# Trying substitutions in a minibinder against RecO

The target is the DNA repair protein RecO from Hydrogenothermaceae.

Target sequence: MIFIKDEAIVLRKSEVGDKDLSITVYTKTLGKENIYVKGAQIIKHPFLPVLQPFNWFKGVLIRYKEKLYIKEIDKSYNLAYNYTKDLDKLKTAIWILETFDKYTLFPDKNMFTFLKKTLYFLSKTNNLENYKLSFVIKYIYLYGIFPMISKCIKCEIDINSSNFAKFSFKKRGSICKKCSKDKKTDLTYNQILDINKLLKKDLKEIDKINIKNPESLINKLTKYLESETSL

Starting binder sequence: KLLTADEIIAELRYMADVEGNVYARDALDWVKELKAEGTFDLDGTQNGKTPDEVYDIPMEDDLKDTDPKSQEIWKLV

Predicted complex (target, then binder):
């Protein structure tokens, strides 16, 4: 029996048999884990109120016989509580949980802080499309698959408006005119500038940045993430 | 645009039942509990205060005093 002091954010729940629940969480020190809650389908378990989606908690976990349980909850807060009436923000928060559940397995304190910040500050944004784009850009960066946008992947020359030939998701980077005869590109030079601009700004500072067609970039980057995380 | 509990529930139910979104189903169950408890319409911060004011969520400190790579990441997020 091992006691583990940790922080966690609830991603989803699953039924186990007829009586029990498994709560999928992203934890600060253990990564993505499943918390076993015995009898939670049958009785009103005292921890159920803090095991709702988007909920952050700080507490003590027990590892016993290959299962993880909650021993105590010291603090908790539902990070989505301030936007339950805003459907578009709530949908965005759902998408954030899905992204973390699908791809985020190993512990990473920076990824954990990012999850907290993105769910919390979503309530404060006045530009949801920029917020969603900033999320996927920063997620890709933190995941470790951010493409080489600033230099040519062939010759390492700095990319600018005059020497840019193309960007390739497949090759994970930009290619200059000297290294590519083909100008068929996955992203325009202006889209690359927009990605770099949003990457460098705090989530609280992106509302006023003018991005042309952010939905197109969100879709392209989400597709990139999906392709890079499948075998 | 702000919606009522019933409007939110209807939209989340569509996502869960028609689109098969398991995360929307969990959110649906949560919003239904808020409605049933009479807490959905309280809206805003929990007990009238933000987490920073009451619940000590140390977001700024999570990235402080870490290795150099984590400090670089703090500048980006």

All structures and binding effects here are model predictions, and experiments might show something different.

## Trial 1

Carrying aspartate 29 to glutamate, aspartate 43 to glycine and isoleucine 57 to valine, the binder is predicted to bind much like the baseline, which is the starting design. The longer Glu29 gives up a salt bridge to the target's Lys13, and Gly43 remains peripheral. Val57 still rests on the target's Trp56 and also meets its Lys75. Losses and gains may cancel, and the baseline stays.

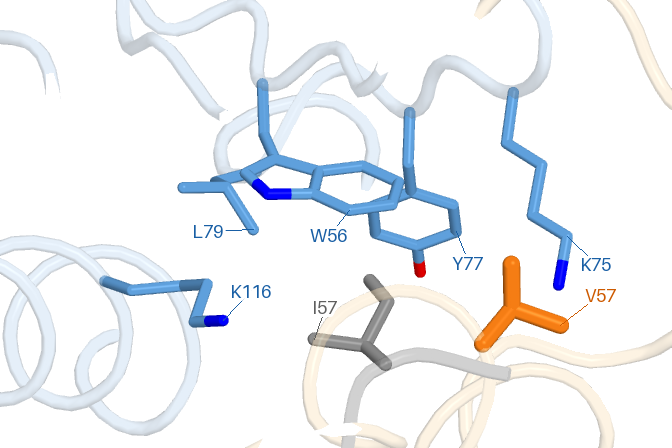
Isoleucine 57 to valine near the target's Trp56, Lys75 and Tyr77, with the old side chain gray, the new one orange and target residues blue. These views use one predicted model apiece and draw its polar contacts as dashes; a bond that most other predictions lack is treated as absent in the text.

## Trial 2

For the variant with leucine 12 to glutamine and glycine 44 to alanine, predicted binding persists essentially unchanged. Leu12 lies against the target's Leu90, which the polar glutamine only grazes, while the methyl group of Ala44 settles against the target's Tyr81. One small nonpolar contact seems to replace another. Neither substitution is kept.

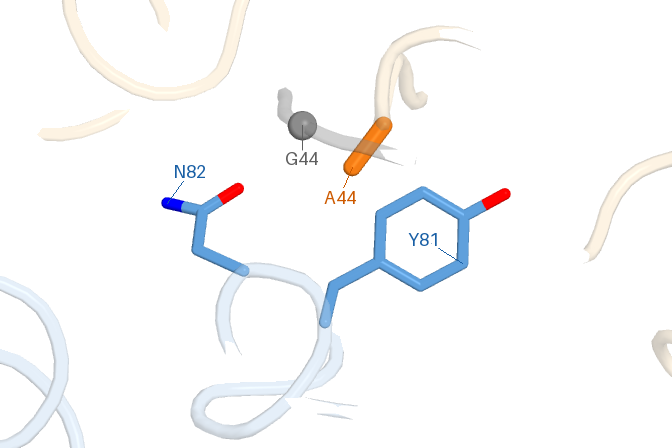
Glycine 44 to alanine beside the target's Tyr81 and Asn82.

## Trial 3

Changing threonine 50 to serine, aspartate 56 to glutamate and aspartate 62 to arginine renders the binder more potent in the model. Ser50 stays marginal, and Glu56 drops a salt bridge to the target's Lys75. Arg62 loses the aspartate's bonds to the target's Lys28, Lys116 and Thr113, and swaps one like-charged target neighbor, Glu7, for another, Lys117. These contacts do not explain the gain. All three substitutions enter the baseline.

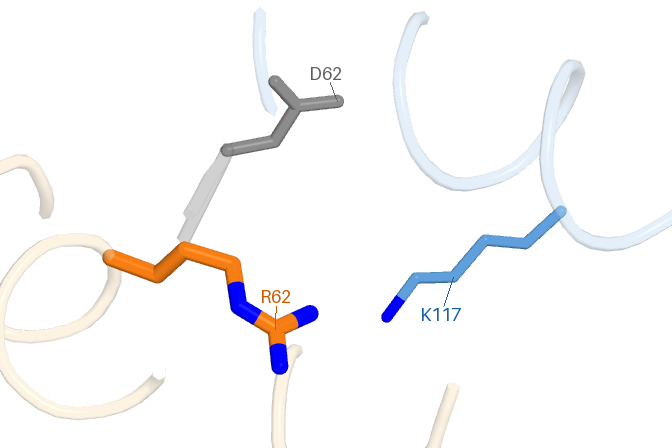
Aspartate 62 to arginine near the target's Lys117, with the old binder laid onto the new pose.

## Trial 4

Given alanine 27 to valine and aspartate 52 to glutamate, the model expects binding that is about the same. In the second helix, Val27 keeps the alanine's contacts with the target's Phe54 and Ile94 and extends to its Pro53. Residue 52 only brushes the target's Tyr120 in either form. The pose shifts and some contacts in the binder's last helix lapse, perhaps offsetting the extra packing. The baseline stands.

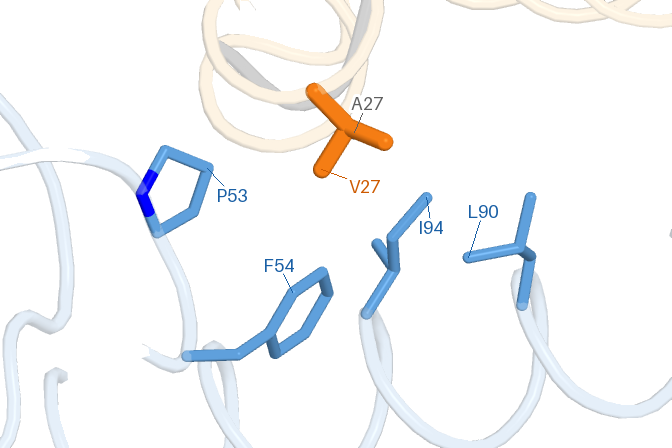
Alanine 27 to valine among the target's Pro53, Phe54, Leu90 and Ile94.

## Trial 5

Carrying leucine 3 to tyrosine and glutamine 46 to leucine, the modelled complex appears as stable as the baseline. Tyr3 preserves both the contact with the target's Leu87 and a backbone hydrogen bond to its Lys85, a bond that needs no particular side chain. Leu46 abandons the glutamine's hold on the target's Tyr77, Tyr81 and Asn78 backbone. New salt bridges elsewhere may compensate. Both substitutions are set aside.

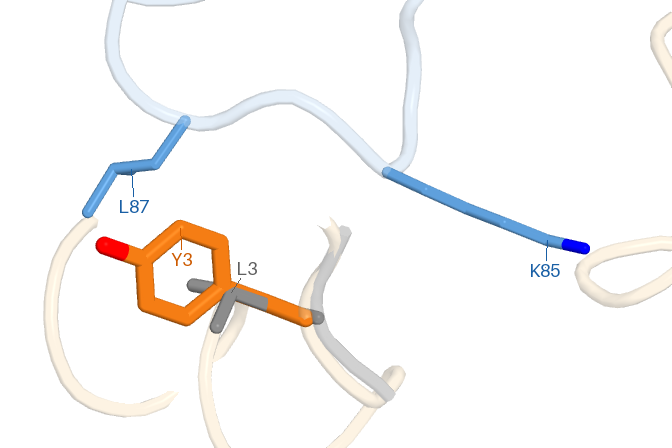
Leucine 3 to tyrosine next to the target's Lys85 and Leu87.

## Trial 6

A variant with glutamate 33 to glycine, glutamate 72 to aspartate and lysine 75 to histidine is built from the baseline. It is predicted to be neither stronger nor weaker. Residue 33 has no lasting target contact before or after. In the last helix, Asp72 skims the target's Ser150 instead of its Tyr141, and His75 comes just within reach of the target's Ser150 and Lys151. Such fringe positions probably contribute little, and nothing is carried forward.

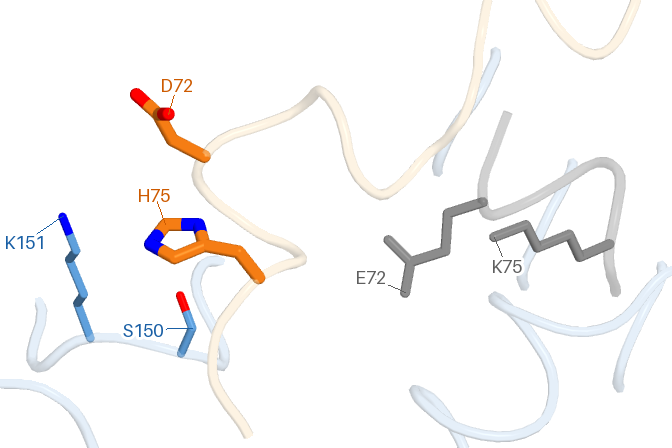
Lysine 75 to histidine and glutamate 72 to aspartate near the target's Ser150 and Lys151, with the old binder laid onto the new pose.

## Trial 7

Carrying leucine 12 to lysine, valine 54 to serine and serine 70 to threonine, the binder is predicted to be far weaker than the baseline. Lys12 leaves the target's Leu90 for its Ile94, bringing a charge to a hydrophobic patch. Ser54 loses the valine's contact with the target's Trp56, and Thr70 no longer hydrogen bonds to the target's Asn110.

Glutamine at position 12 is tolerated in trial 2, so loosening the Leu90 contact seems insufficient as an explanation. The charge, the other losses or their combination could be responsible. The variant is discarded.

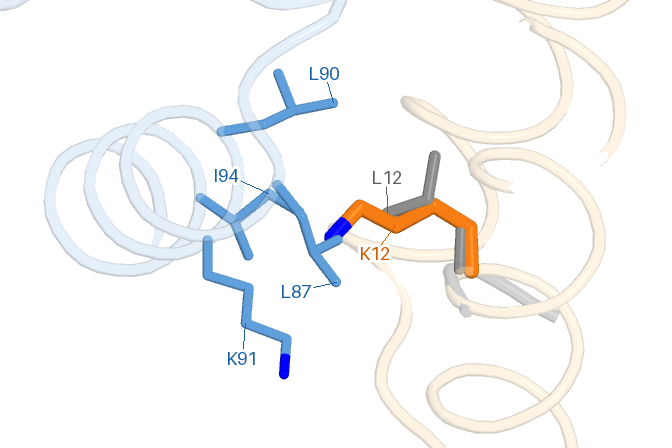
Leucine 12 to lysine among the target's Leu87, Leu90, Lys91 and Ile94.

## Trial 8

For the variant with valine 54 to isoleucine and proline 58 to methionine, predicted binding improves. Both sit in the third helix. Pro58 has no persistent target contact, whereas Met58 reaches the target's Trp56, Leu79 and Lys116, and its backbone hydrogen bonds to that lysine. Ile54 moves from the target's Trp56 to its Tyr77. Nearby, the binder's Asp52 gains a salt bridge to the target's Lys124.

Filling a nonpolar site and removing a proline from a helix are both plausible benefits, though neither substitution is tested alone. Both join the baseline.

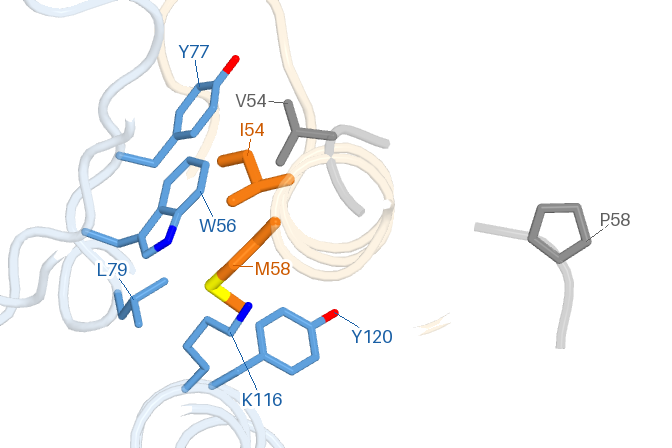
Proline 58 to methionine and valine 54 to isoleucine by the target's Trp56, Tyr77, Leu79 and Lys116, with the old binder laid onto the new pose.

## Trial 9

Changing tyrosine 55 to leucine, aspartate 67 to glutamine and leucine 76 to isoleucine renders the binder less potent by prediction. Leu55 still meets the target's Tyr120 and Phe121, but without an aromatic ring. Gln67 loses a faint contact with the target's Lys109. Ile76 stays against the target's Tyr141 and adds packing with its Lys138 and Leu199.

Elsewhere, bonds break from the binder's Asp52 to the target's Tyr120 and from the binder's Asp65 to the target's Lys109. These losses may outweigh the added packing, and the baseline is retained.

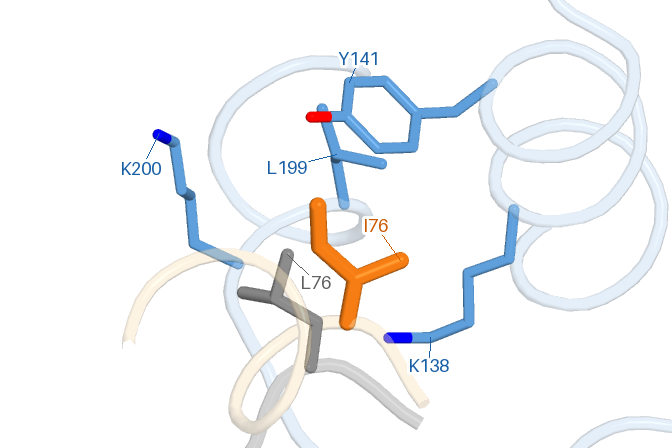
Leucine 76 to isoleucine near the target's Lys138, Tyr141 and Leu199.

## Trial 10

Given phenylalanine 40 to tyrosine, aspartate 41 to asparagine and methionine 58 to isoleucine, the model expects largely unaltered binding. In the central loop, Tyr40 keeps the target's Lys85 but lets go of its Thr84. The uncharged Asn41 trades a salt bridge with that lysine for contact with the target's Tyr81. Ile58 reproduces the methionine's contacts, suggesting that its site accepts more than one hydrophobic shape. The baseline does not change.

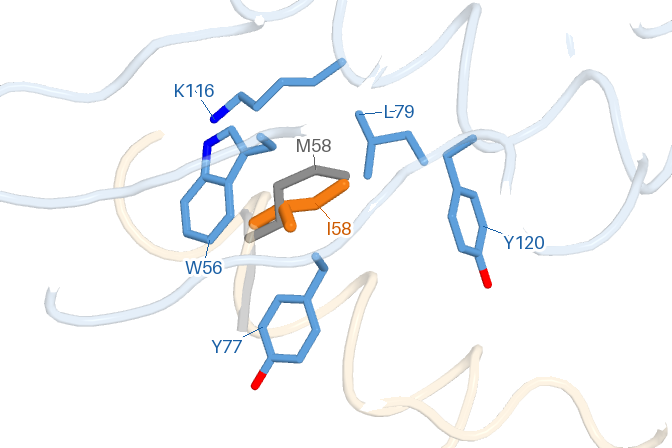
Methionine 58 to isoleucine beside the target's Trp56, Leu79 and Lys116.

## Trial 11

Carrying glutamine 46 to tyrosine and methionine 59 to leucine, the predicted complex appears less stable than the baseline. Tyr46 still touches the target's Tyr81 but loses its Tyr77 and the hydrogen bond to its Asn78. Leu59 falls away from the target's Lys116 and Lys117, and the binder's Asp52 parts from the target's Tyr120 and Lys124.

Because trial 5 tolerates losing the Gln46 contacts, disturbance of the third helix is the likelier cause, though it is not isolated. The pair is rejected.

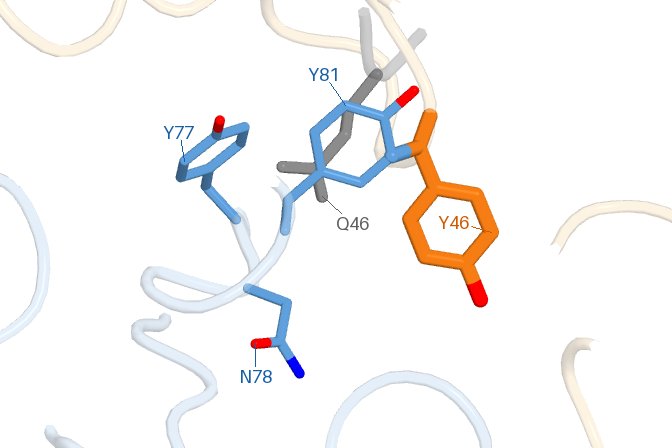
Glutamine 46 to tyrosine near the target's Tyr77, Asn78 and Tyr81.

## Trial 12

A variant with aspartate 41 to methionine and valine 77 to methionine is made from the baseline. In the model it binds about equally well. Met41 lies along the target's Lys85 but cannot form the aspartate's salt bridge. At the binder's C terminus, Met77 keeps the target's Phe114 and Leu142 and spreads to its Asn110, Thr113 and Lys117. The wider contact may merely repay the lost charge pair. Neither substitution is adopted.

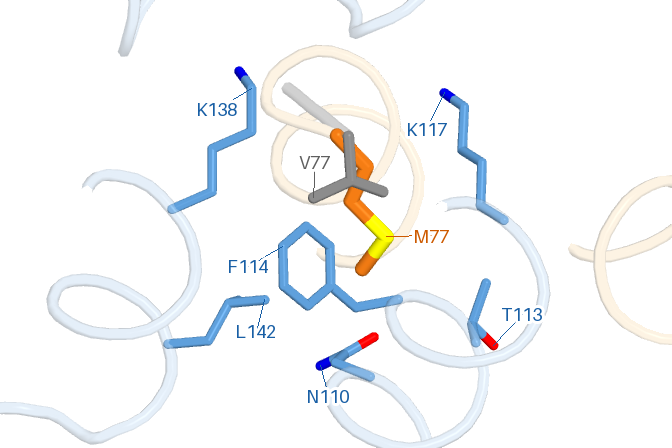
Valine 77 to methionine among the target's Asn110, Thr113, Phe114, Lys117 and Leu142.

## Trial 13

Carrying leucine 34 to methionine, aspartate 41 to glutamate and valine 77 to phenylalanine, the binder is probably no different from the baseline in predicted strength. Met34 extends from the target's Tyr81 to its Thr84, and Glu41 preserves the salt bridge to its Lys85. Phe77 adds contacts with the target's Lys138, Tyr141 and Leu199, but some hydrogen bonds elsewhere disappear. More bulk at the terminus again brings no evident net benefit, and the baseline remains.

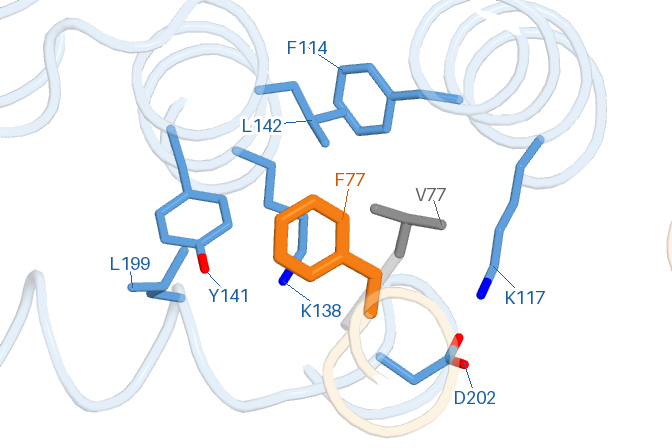
Valine 77 to phenylalanine among the target's Phe114, Lys138, Tyr141, Leu142 and Leu199.

## Trial 14

For the variant with leucine 34 to phenylalanine, phenylalanine 40 to leucine and methionine 59 to phenylalanine, computed binding deteriorates. Phe34 gains the target's Thr84 while Leu40 loses it, and the binder's Trp30 separates from the target's Tyr81. Phe59 keeps the methionine's contacts with the target's Lys116 and Lys117, yet the binder's Asp52 again loses the target's Tyr120 and Lys124.

Flexible, unbranched methionine may seat this helix better than leucine or phenylalanine, although other substitutions accompany both replacements. The variant is dropped.

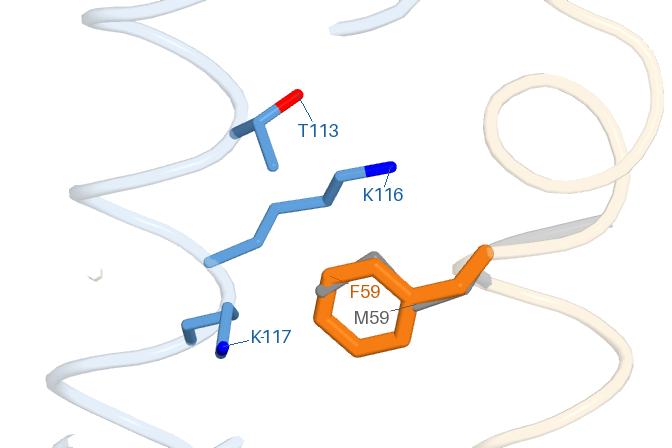
Methionine 59 to phenylalanine beside the target's Thr113, Lys116 and Lys117.

## Trial 15

Changing aspartate 29 to proline and arginine 62 to glutamine leaves the binder neither more nor less potent in the model. Pro29 forfeits the salt bridge to the target's Lys13, which also proves dispensable in trial 1. In this baseline, Arg62 hydrogen bonds to the target's Asn110 and Thr113, while Gln62 simply leans on that threonine. The arginine's bonds therefore look nonessential. The baseline is kept.

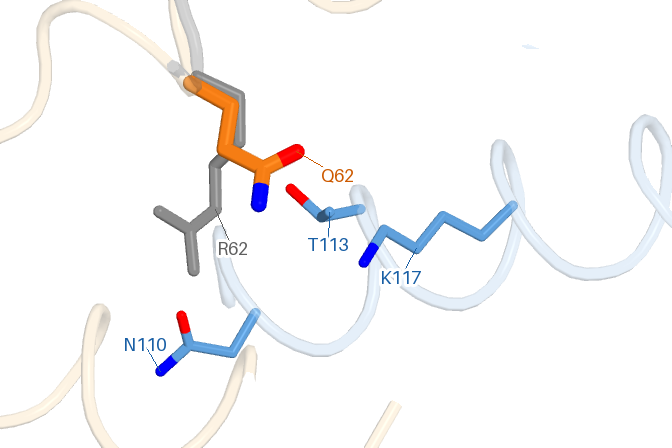
Arginine 62 to glutamine near the target's Asn110, Thr113 and Lys117.

## Trial 16

Given leucine 42 to glutamate, tryptophan 74 to leucine and valine 77 to leucine, the model expects little change in binding. Glu42 turns a glancing contact with the target's Tyr81 into a hydrogen bond. The smaller Leu74 keeps the target's Thr113 but releases its Lys117. Leu77 takes up that lysine, retaining the target's Phe114 while leaving its Leu142. The contacts seem merely redistributed, and none of the substitutions is kept.

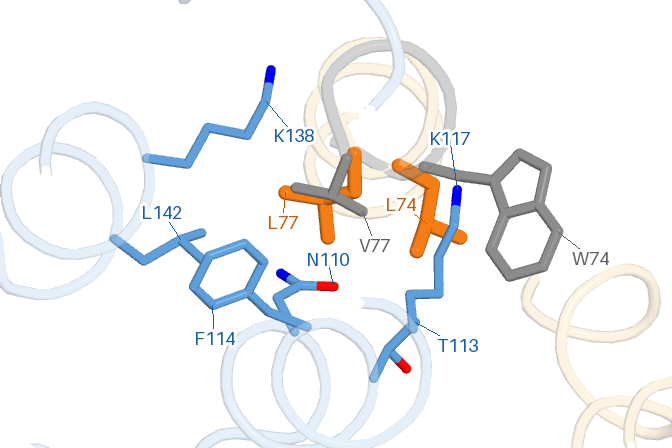
Valine 77 to leucine and tryptophan 74 to leucine by the target's Thr113, Phe114, Lys117 and Leu142.

## Trial 17

Carrying arginine 62 to aspartate and leucine 76 to methionine, the modelled complex appears more stable than the baseline. The restored Asp62 forms salt bridges with the target's Lys28 and Lys116 and hydrogen bonds to its Thr113, despite sitting near its Glu7. Met76 keeps the target's Tyr141 and a backbone bond to its Lys138, and also reaches its Leu199.

An acid suits these lysines chemically, but the opposite exchange is part of the gain in trial 3. Likewise, Ile76 reaches the target's Leu199 in the weaker variant of trial 9. Neither substitution can take sole credit, and both are carried forward.

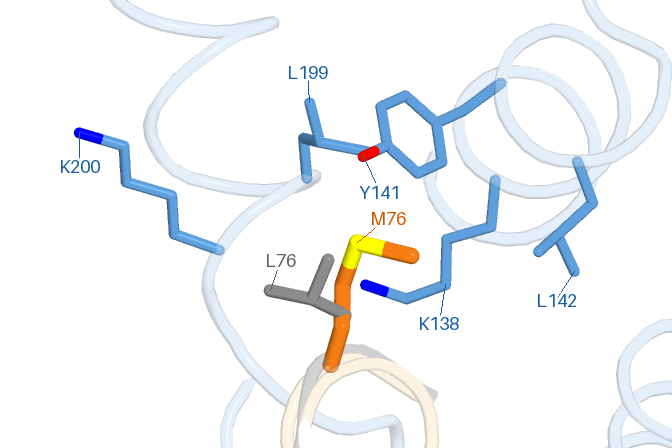
Leucine 76 to methionine near the target's Lys138, Tyr141, Leu142 and Leu199.

## What this target wants from a binder

The best design is the one from trial 17, predicted to bind far better than the start. It carries Ser50, Ile54, Glu56, Met58 and Met76, with position 62 back at its original aspartate.

Final binder sequence: KLLTADEIIAELRYMADVEGNVYARDALDWVKELKAEGTFDLDGTQNGKSPDEIYEIMMEDDLKDTDPKSQEIWKMV

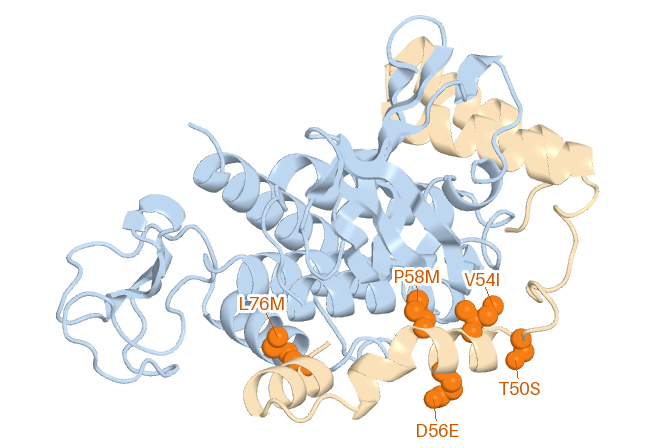
The whole final complex, with the target pale blue, the binder pale orange and side chains that differ from the start as orange spheres.

The predictions favor a well-seated, largely hydrophobic third helix. That means isoleucine at binder position 54 against the target's Tyr77, and methionine or isoleucine at 58 against its Trp56 and Leu79. They also favor keeping the binder's Tyr55 by the target's Tyr120 and Phe121, and the binder's Met59 along the target's Lys116 and Lys117.

Toward the N terminus, the binder's Ile8 and Leu12 cover the target's Leu87 and Leu90. The binder's Tyr23 hydrogen bonds to the target's Asp101, and its Trp30 spans a broad patch including the target's Phe54 and Tyr81. Ile8, Tyr23 and Trp30 are never varied, so their importance is inferred from contacts alone. At the other end, the models favor methionine at binder position 76 and accept various hydrophobic side chains at 77.

Acidic binder residues at 52, 62, 65 and 67 complement the target's lysines in the best model, although 62 accepts other chemistry and the salt bridges at 29 and 41 appear expendable.

The predictions argue against combining lysine at 12, serine at 54 and threonine at 70. They also suggest caution in replacing the binder's Tyr55 or Met59, since each such variant is predicted to be weaker and loses the hydrogen bond from the binder's Asp52 to the target's Tyr120. Extra bulk at 27, 34 or 77 adds contacts but brings no predicted gain in the combinations tried.